Biochemist: The target is an aspartyl protease from Treponema primitia, and the binder is a nanobody, numbered sequentially rather than by an antibody scheme.

Target: MVGTVYELITLKNLGDITRCGDGLIKETEIRQMTVRCVVDTGAGTLVISEAVQKELGLRTEHLHESTLANGENVVCKIAETVRVYWKDRYMTCDPWVLPGASEVLLGAIPLENMDLMVDPKRLQLVGVHGDQPLGMIY

Starting nanobody: QVQLQESGGGLVQAGGSLRLSCAVSGIAASKSTMYWYRQAPGKQRELVAIILSSGGTFYADSAKGRFTISRDNTKNTVYLQMDNLKPEDTAVYYCNALNGFSFYWGQGTQVTVSS

The two are predicted to dock like this:
Amino acid sequence: MVGTVYELITLKNLGDITRCGDGLIKETEIRQMTVRCVVDTGAGTLVISEAVQKELGLRTEHLHESTLANGENVVCKIAETVRVYWKDRYMTCDPWVLPGASEVLLGAIPLENMDLMVDPKRLQLVGVHGDQPLGMIY
Amino acid sequence: QVQLQESGGGLVQAGGSLRLSCAVSGIAASKSTMYWYRQAPGKQRELVAIILSSGGTFYADSAKGRFTISRDNTKNTVYLQMDNLKPEDTAVYYCNALNGFSFYWGQGTQVTVSS
Repeated sequence: MVGTVYELITLKNLGDITRCGDGLIKETEIRQMTVRCVVDTGAGTLVISEAVQKELGLRTEHLHESTLANGENVVCKIAETVRVYWKDRYMTCDPWVLPGASEVLLGAIPLENMDLMVDPKRLQLVGVHGDQPLGMIY
Repeated sequence: QVQLQESGGGLVQAGGSLRLSCAVSGIAASKSTMYWYRQAPGKQRELVAIILSSGGTFYADSAKGRFTISRDNTKNTVYLQMDNLKPEDTAVYYCNALNGFSFYWGQGTQVTVSS
């Protein structure tokens, strides 16, 4: 396949969704944003920028340290859980945070969990089993 | 064992060009999201360019129009062609791979652009 697949997704802070359901905050206080993402099956999960992390109020949950051949340590950040919406479908994941990135990457697990695939002719996401909402399957 | 080995750095005068290479072993670059980052002394590591597994490319504003990321799948190698180099491009350049849930870094190659 050639060409870049762009889609709009909505990200909501899952902790805020839970706090709202518990009556601790109003629905209008759930931190959320709609962003253009790039579909990238090279990534395993959702990859976001530090700007998106800040906008959504996501704390860093894990630091994944890697040691370079020269002995330096490099830290990869994993943020708190988000609920990811594409149209009427959704899933949850702990996004990776990549400094300096301008693009949000929608990776393989979110696609699989939302039962989505790329339509190579239209360069857009489509449901693997048609347009039926996933909530009806569960 | 996954290894990323950068090469092609060096000293170049402003306005010149360099081509960096990242030889990848242990994973397929074609199934990875590949990145070039750079780090100038006293600064944080910053993104320069991305090439997706699908072949799509993205660039930081500082690189647009001057740098080109590419991939040769038969050599399992990613390149960064850097044209019209400026002194502010002086940095250690790092290749990085995102492959599923694993993040890999190379050891870097120095690029020095003299005025």

What is the site like?

Structural biologist: It includes the target's acidic D40, the small residues from T41 to T45, and hydrophobic side chains such as L68, V74, W96 and I109. The structures are computed, and each edit's effect is inferred from those predictions rather than measured.

Biochemist: Does predicted binding get worse or better with F101K, in the nanobody's CDR3?

Structural biologist: Worse, most likely. Phenylalanine rests against the target's G44, T45 and I109, while lysine keeps only I109. A flexible, charged chain probably covers this patch less well than a flat ring. F101 stays.

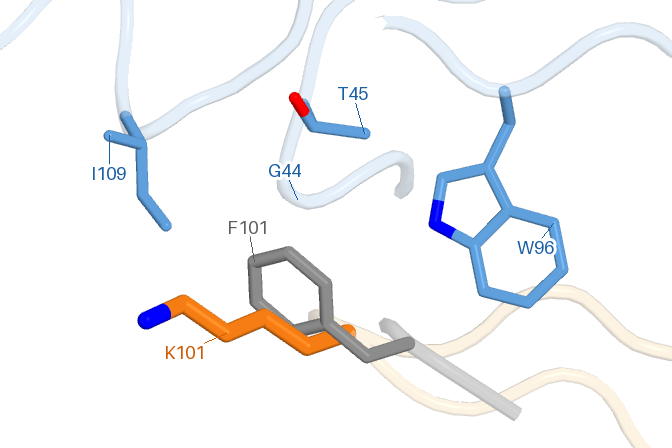
F101K, with the old side chain gray, the new one orange, and target residues G44, T45, W96 and I109 blue. Here and below, any dashes link polar atoms that lie close in one sampled model; the text counts only contacts that most of the models share.

Biochemist: Does binding survive K31N, in CDR1, intact?

Structural biologist: Yes, it is predicted to be about the same. Both lysine and asparagine only graze the target's G42, so there seems little to lose. The edit is not kept.

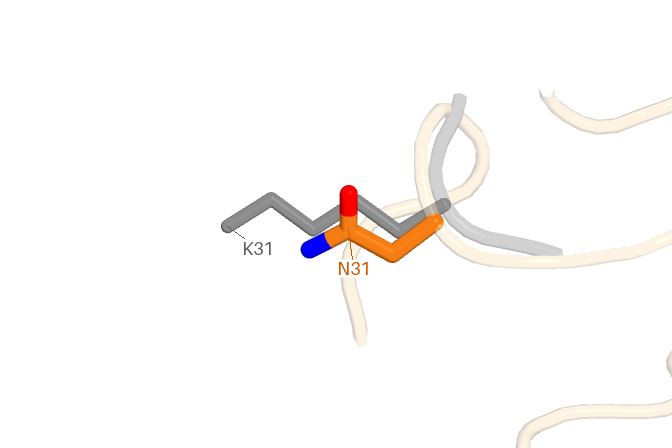
K31N, with no target residue near enough to be drawn.

Biochemist: Rate K31S: helps, hurts, or neutral?

Structural biologist: Neutral, by prediction. Serine also just brushes the target's G42, suggesting that lysine's length and charge matter little here. K31 remains.

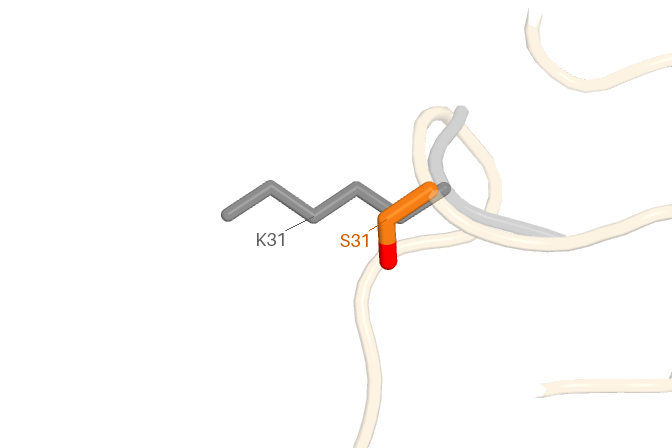
K31S, with no target residue close enough to appear.

Biochemist: Is binding expected to get worse or better with G56A, in CDR2?

Structural biologist: Most likely neither. The added methyl group turns a glancing contact with the target's T4 into closer packing, but apparently adds too little to matter. Glycine stays.

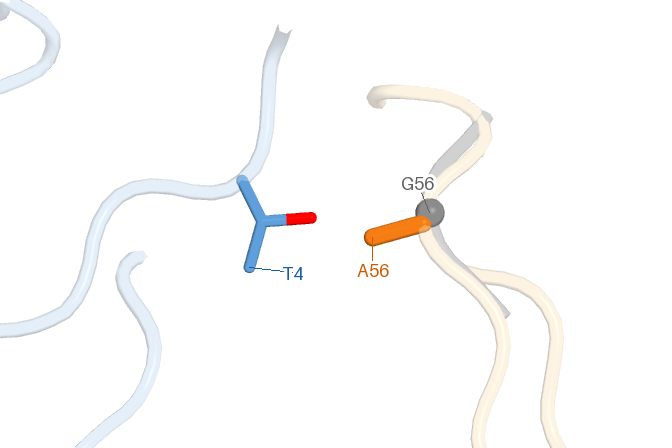
G56A beside target residue T4.

Biochemist: Does binding survive S53N, also in CDR2?

Structural biologist: Yes, essentially intact in the prediction. Serine hydrogen-bonds to the target's D40 and the backbone of G42, whereas asparagine bonds to T41. One polar arrangement may compensate for the other. S53 is retained.

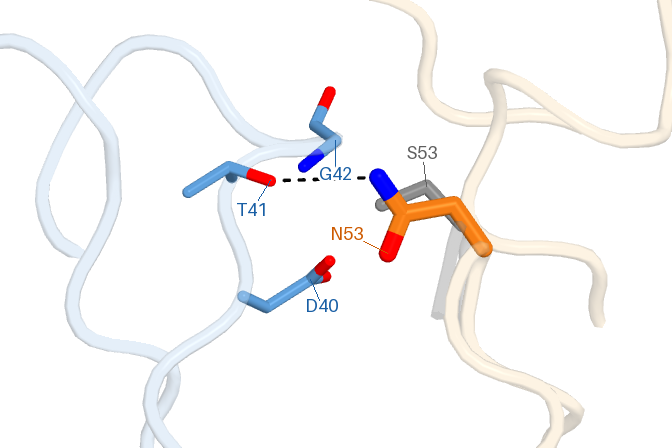
S53N with target residues D40, T41 and G42.

Biochemist: Back in CDR3, does F101Y help, hurt, or make no difference?

Structural biologist: It hurts predicted binding. Tyrosine holds on to the target's I109 but loses G44 and T45, and the salt bridge from nanobody R45 to target E72 disappears. As with lysine, added polarity may suit this patch poorly, even with the ring preserved. F101 stays.

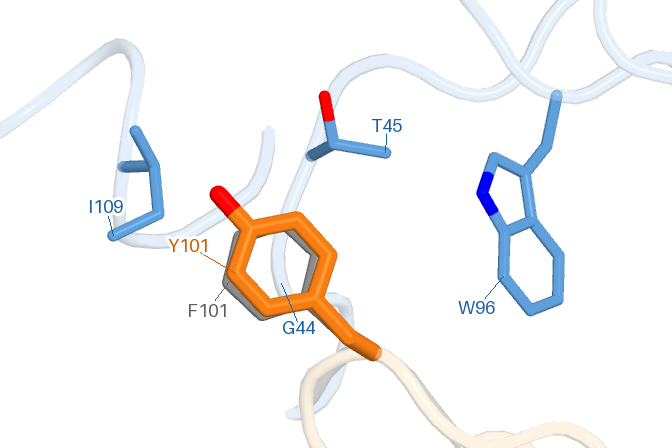
F101Y with target residues G44, T45, W96 and I109.

Biochemist: Does binding get worse or better with L52M, in CDR2?

Structural biologist: Far worse, the prediction says. Leucine lies against the target's D40, and the methionine design cannot be placed reliably on the target. Leucine's branched shape may matter, but the contacts do not explain so large a loss. L52 stays.

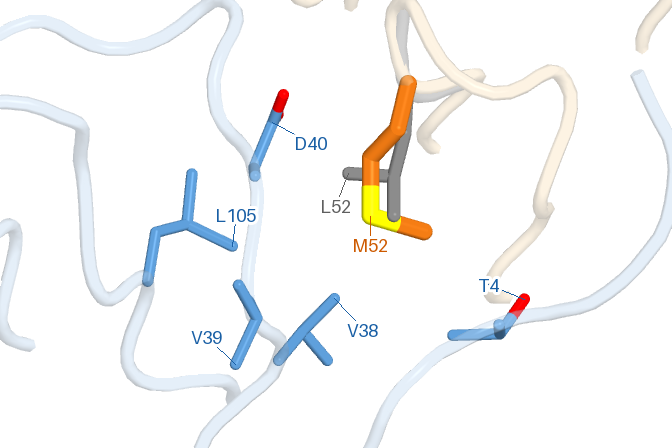
L52M with target residues T4, V38, V39, D40 and L105.

Biochemist: Does binding come through F101P intact?

Structural biologist: No, it is predicted to weaken. The ring that meets the target's G44, T45 and I109 is gone, and the new arrangement is too uncertain to describe. Proline may also constrain CDR3 awkwardly. The starting nanobody is still the best design so far.

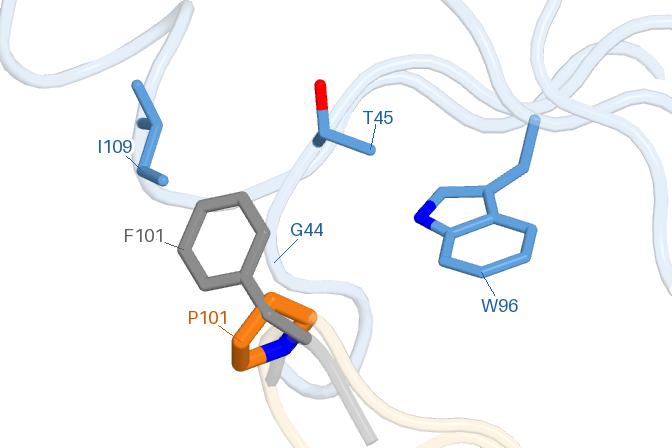
F101P with target residues G44, T45, W96 and I109.

Biochemist: Rate L98Y, in the nanobody's CDR3: helps, hurts, or neutral?

Structural biologist: It helps predicted binding, making this the best design so far. Leucine contacts the target's A43 and W96, while tyrosine contacts T45 and W96. Its ring plausibly suits the tryptophan, with a polar tip compatible with threonine.

Elsewhere, nanobody T33 gains packing and a backbone hydrogen bond with target G42, and nanobody Y35 reaches target W96. The nanobody also loses R45's salt bridge to target E72, F58's contact with target Y6, and G100's backbone bond to target G42. The benefit may therefore reflect a wider resettling.

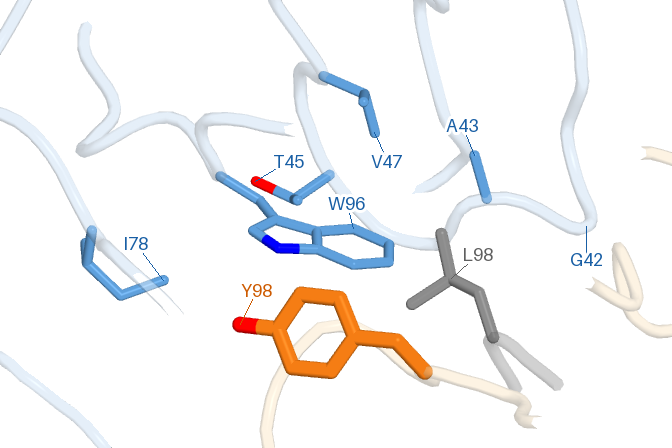
L98Y with target residues including A43, T45 and W96.

Biochemist: With L98Y carried forward, does binding get worse or better with G100N in CDR3?

Structural biologist: Far worse, as modelled. The glycine now only skims the target's A43, G44, T45 and I109, and the asparagine design has no dependable placement. The loop may need glycine's small size or backbone freedom. The edit is dropped.

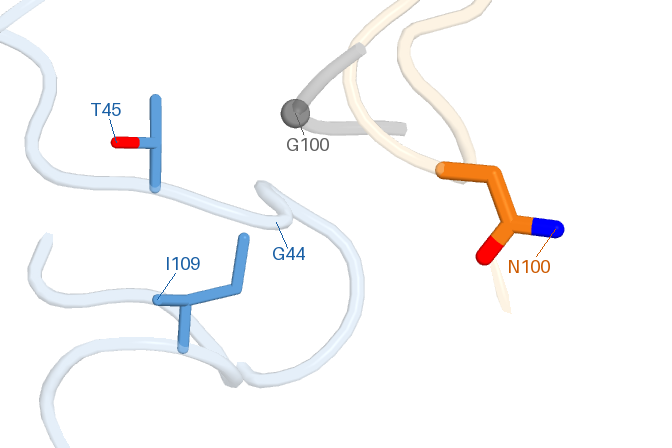
G100N laid onto the earlier design's pose, with target residues G44, T45 and I109.

Biochemist: Does binding survive the neighbouring edit, N99R, intact?

Structural biologist: No, it is expected to weaken sharply. Asparagine hardly meets the target's G44, so direct contacts do not explain this, and with arginine the nanobody's position is uncertain. A long, charged chain might disturb the loop. N99 stays.

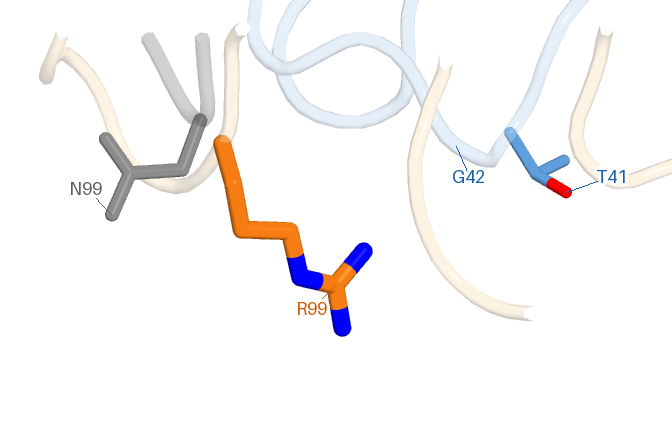
N99R with target residues T41 and G42.

Biochemist: How does S53R rate: helpful, harmful, or neutral?

Structural biologist: Very harmful to predicted binding. Serine hydrogen-bonds to the target's D40 through both backbone and side chain, and to the backbone of G42. Arginine could in principle pair with aspartate, yet no convincing complex emerges. Since asparagine is tolerated in the starting design, bulk or charge is the likely problem. S53 stays.

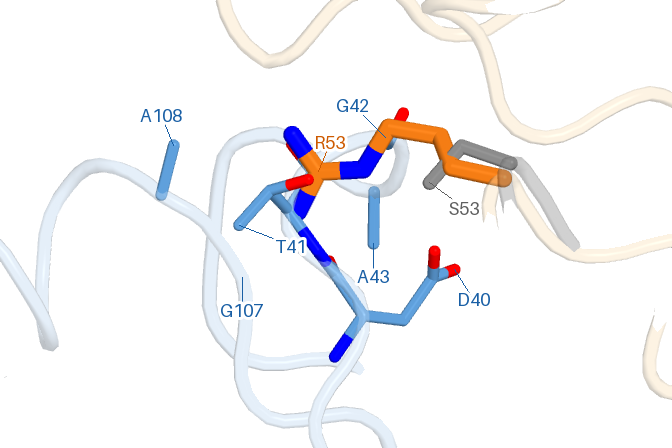
S53R laid onto the earlier design's pose, with target residues including D40, T41 and G42.

Biochemist: Does binding get worse or better with F103N, in CDR3?

Structural biologist: Much worse, by prediction. Phenylalanine nestles among the target's H64, C76, I78 and W96, while asparagine only grazes C76 and W96, probably leaving a largely hydrophobic hollow unfilled. Nanobody T33 trades packing for another hydrogen bond at target G42, and nanobody L47 reaches target A101, evidently without compensating. F103 stays.

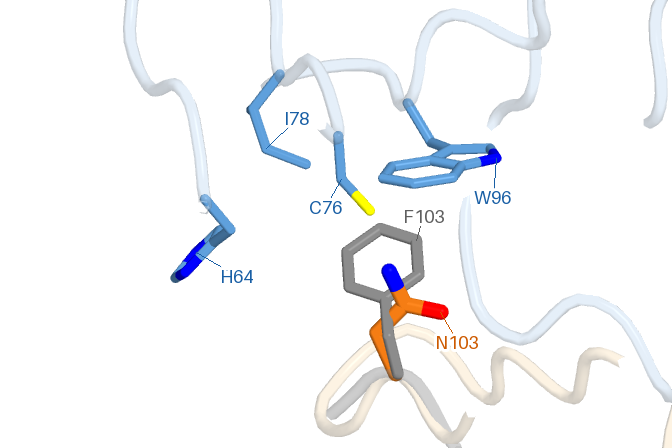
F103N with target residues H64, C76, I78 and W96.

Biochemist: Does binding hold up with Y98Q in the nanobody?

Structural biologist: No, modelled binding weakens greatly. Glutamine contacts the target's A43 instead of T45 and W96. Nanobody G100 gains a backbone bond to target G44, but the contacts that T33 and Y35 gain with tyrosine vanish. Leucine and tyrosine both reach target W96, suggesting that this position needs a broad nonpolar surface. Y98 stays.

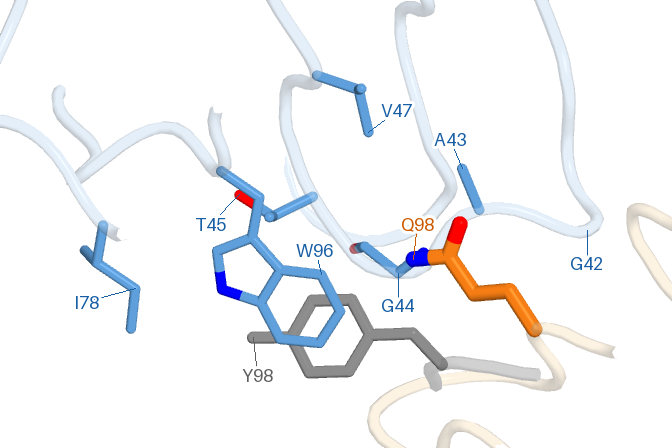
Y98Q with target residues including A43, T45 and W96.

Biochemist: Rate F58M, in CDR2: helps, hurts, or neutral?

Structural biologist: It helps predicted binding and is kept. Methionine preserves the contacts with the target's V38 and E103 and adds L105, perhaps because a flexible hydrophobic chain reaches where a rigid ring cannot. Nanobody Q107 also gains a backbone hydrogen bond to target N70.

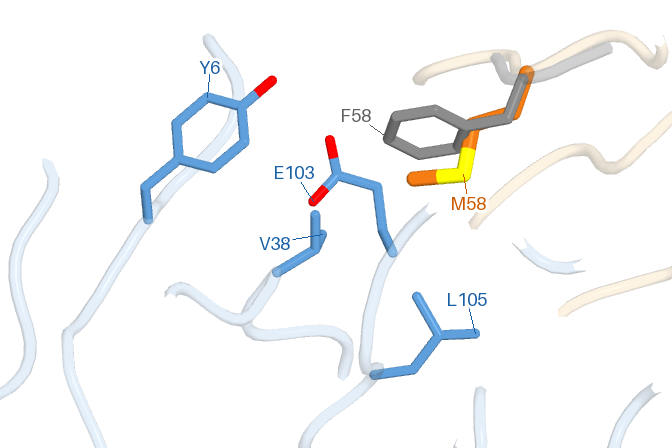
F58M with target residues Y6, V38, E103 and L105.

Biochemist: Which design is best overall?

Structural biologist: The one carrying L98Y and F58M. Its predicted binding is far better than the starting nanobody's, though confidence in its interface is moderate.

Final nanobody: QVQLQESGGGLVQAGGSLRLSCAVSGIAASKSTMYWYRQAPGKQRELVAIILSSGGTMYADSAKGRFTISRDNTKNTVYLQMDNLKPEDTAVYYCNAYNGFSFYWGQGTQVTVSS

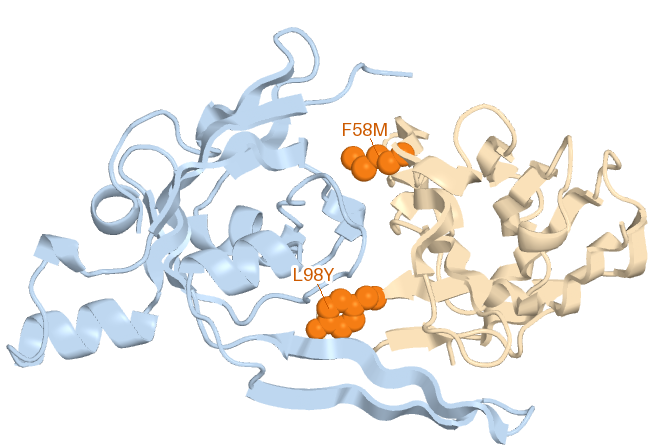
The final complex, with the target pale blue, the nanobody pale orange, and the side chains changed by L98Y and F58M as orange spheres.

Biochemist: What does this target want from a binder?

Structural biologist: The predictions favor an aromatic CDR3, with Y98 against target T45 and W96, F101 against target I109, and F103 among target H64, C76, I78 and W96. In CDR2, they favor branched L52 and a compact polar residue at 53 beside target D40, plus flexible, hydrophobic M58 near target V38 and L105. The nanobody's T33 adds hydrogen bonds, and framework residues such as Y35, Y94 and W105 add packing, though no edit tests them.

Nanobody positions 31 and 56 tolerate the edits tried, without gain. The predictions argue against polar amides at 98 or 103, lysine, proline or even tyrosine at 101, methionine at 52, and arginine at 53. They also favor keeping the nanobody's N99 and G100, however lightly these touch the target.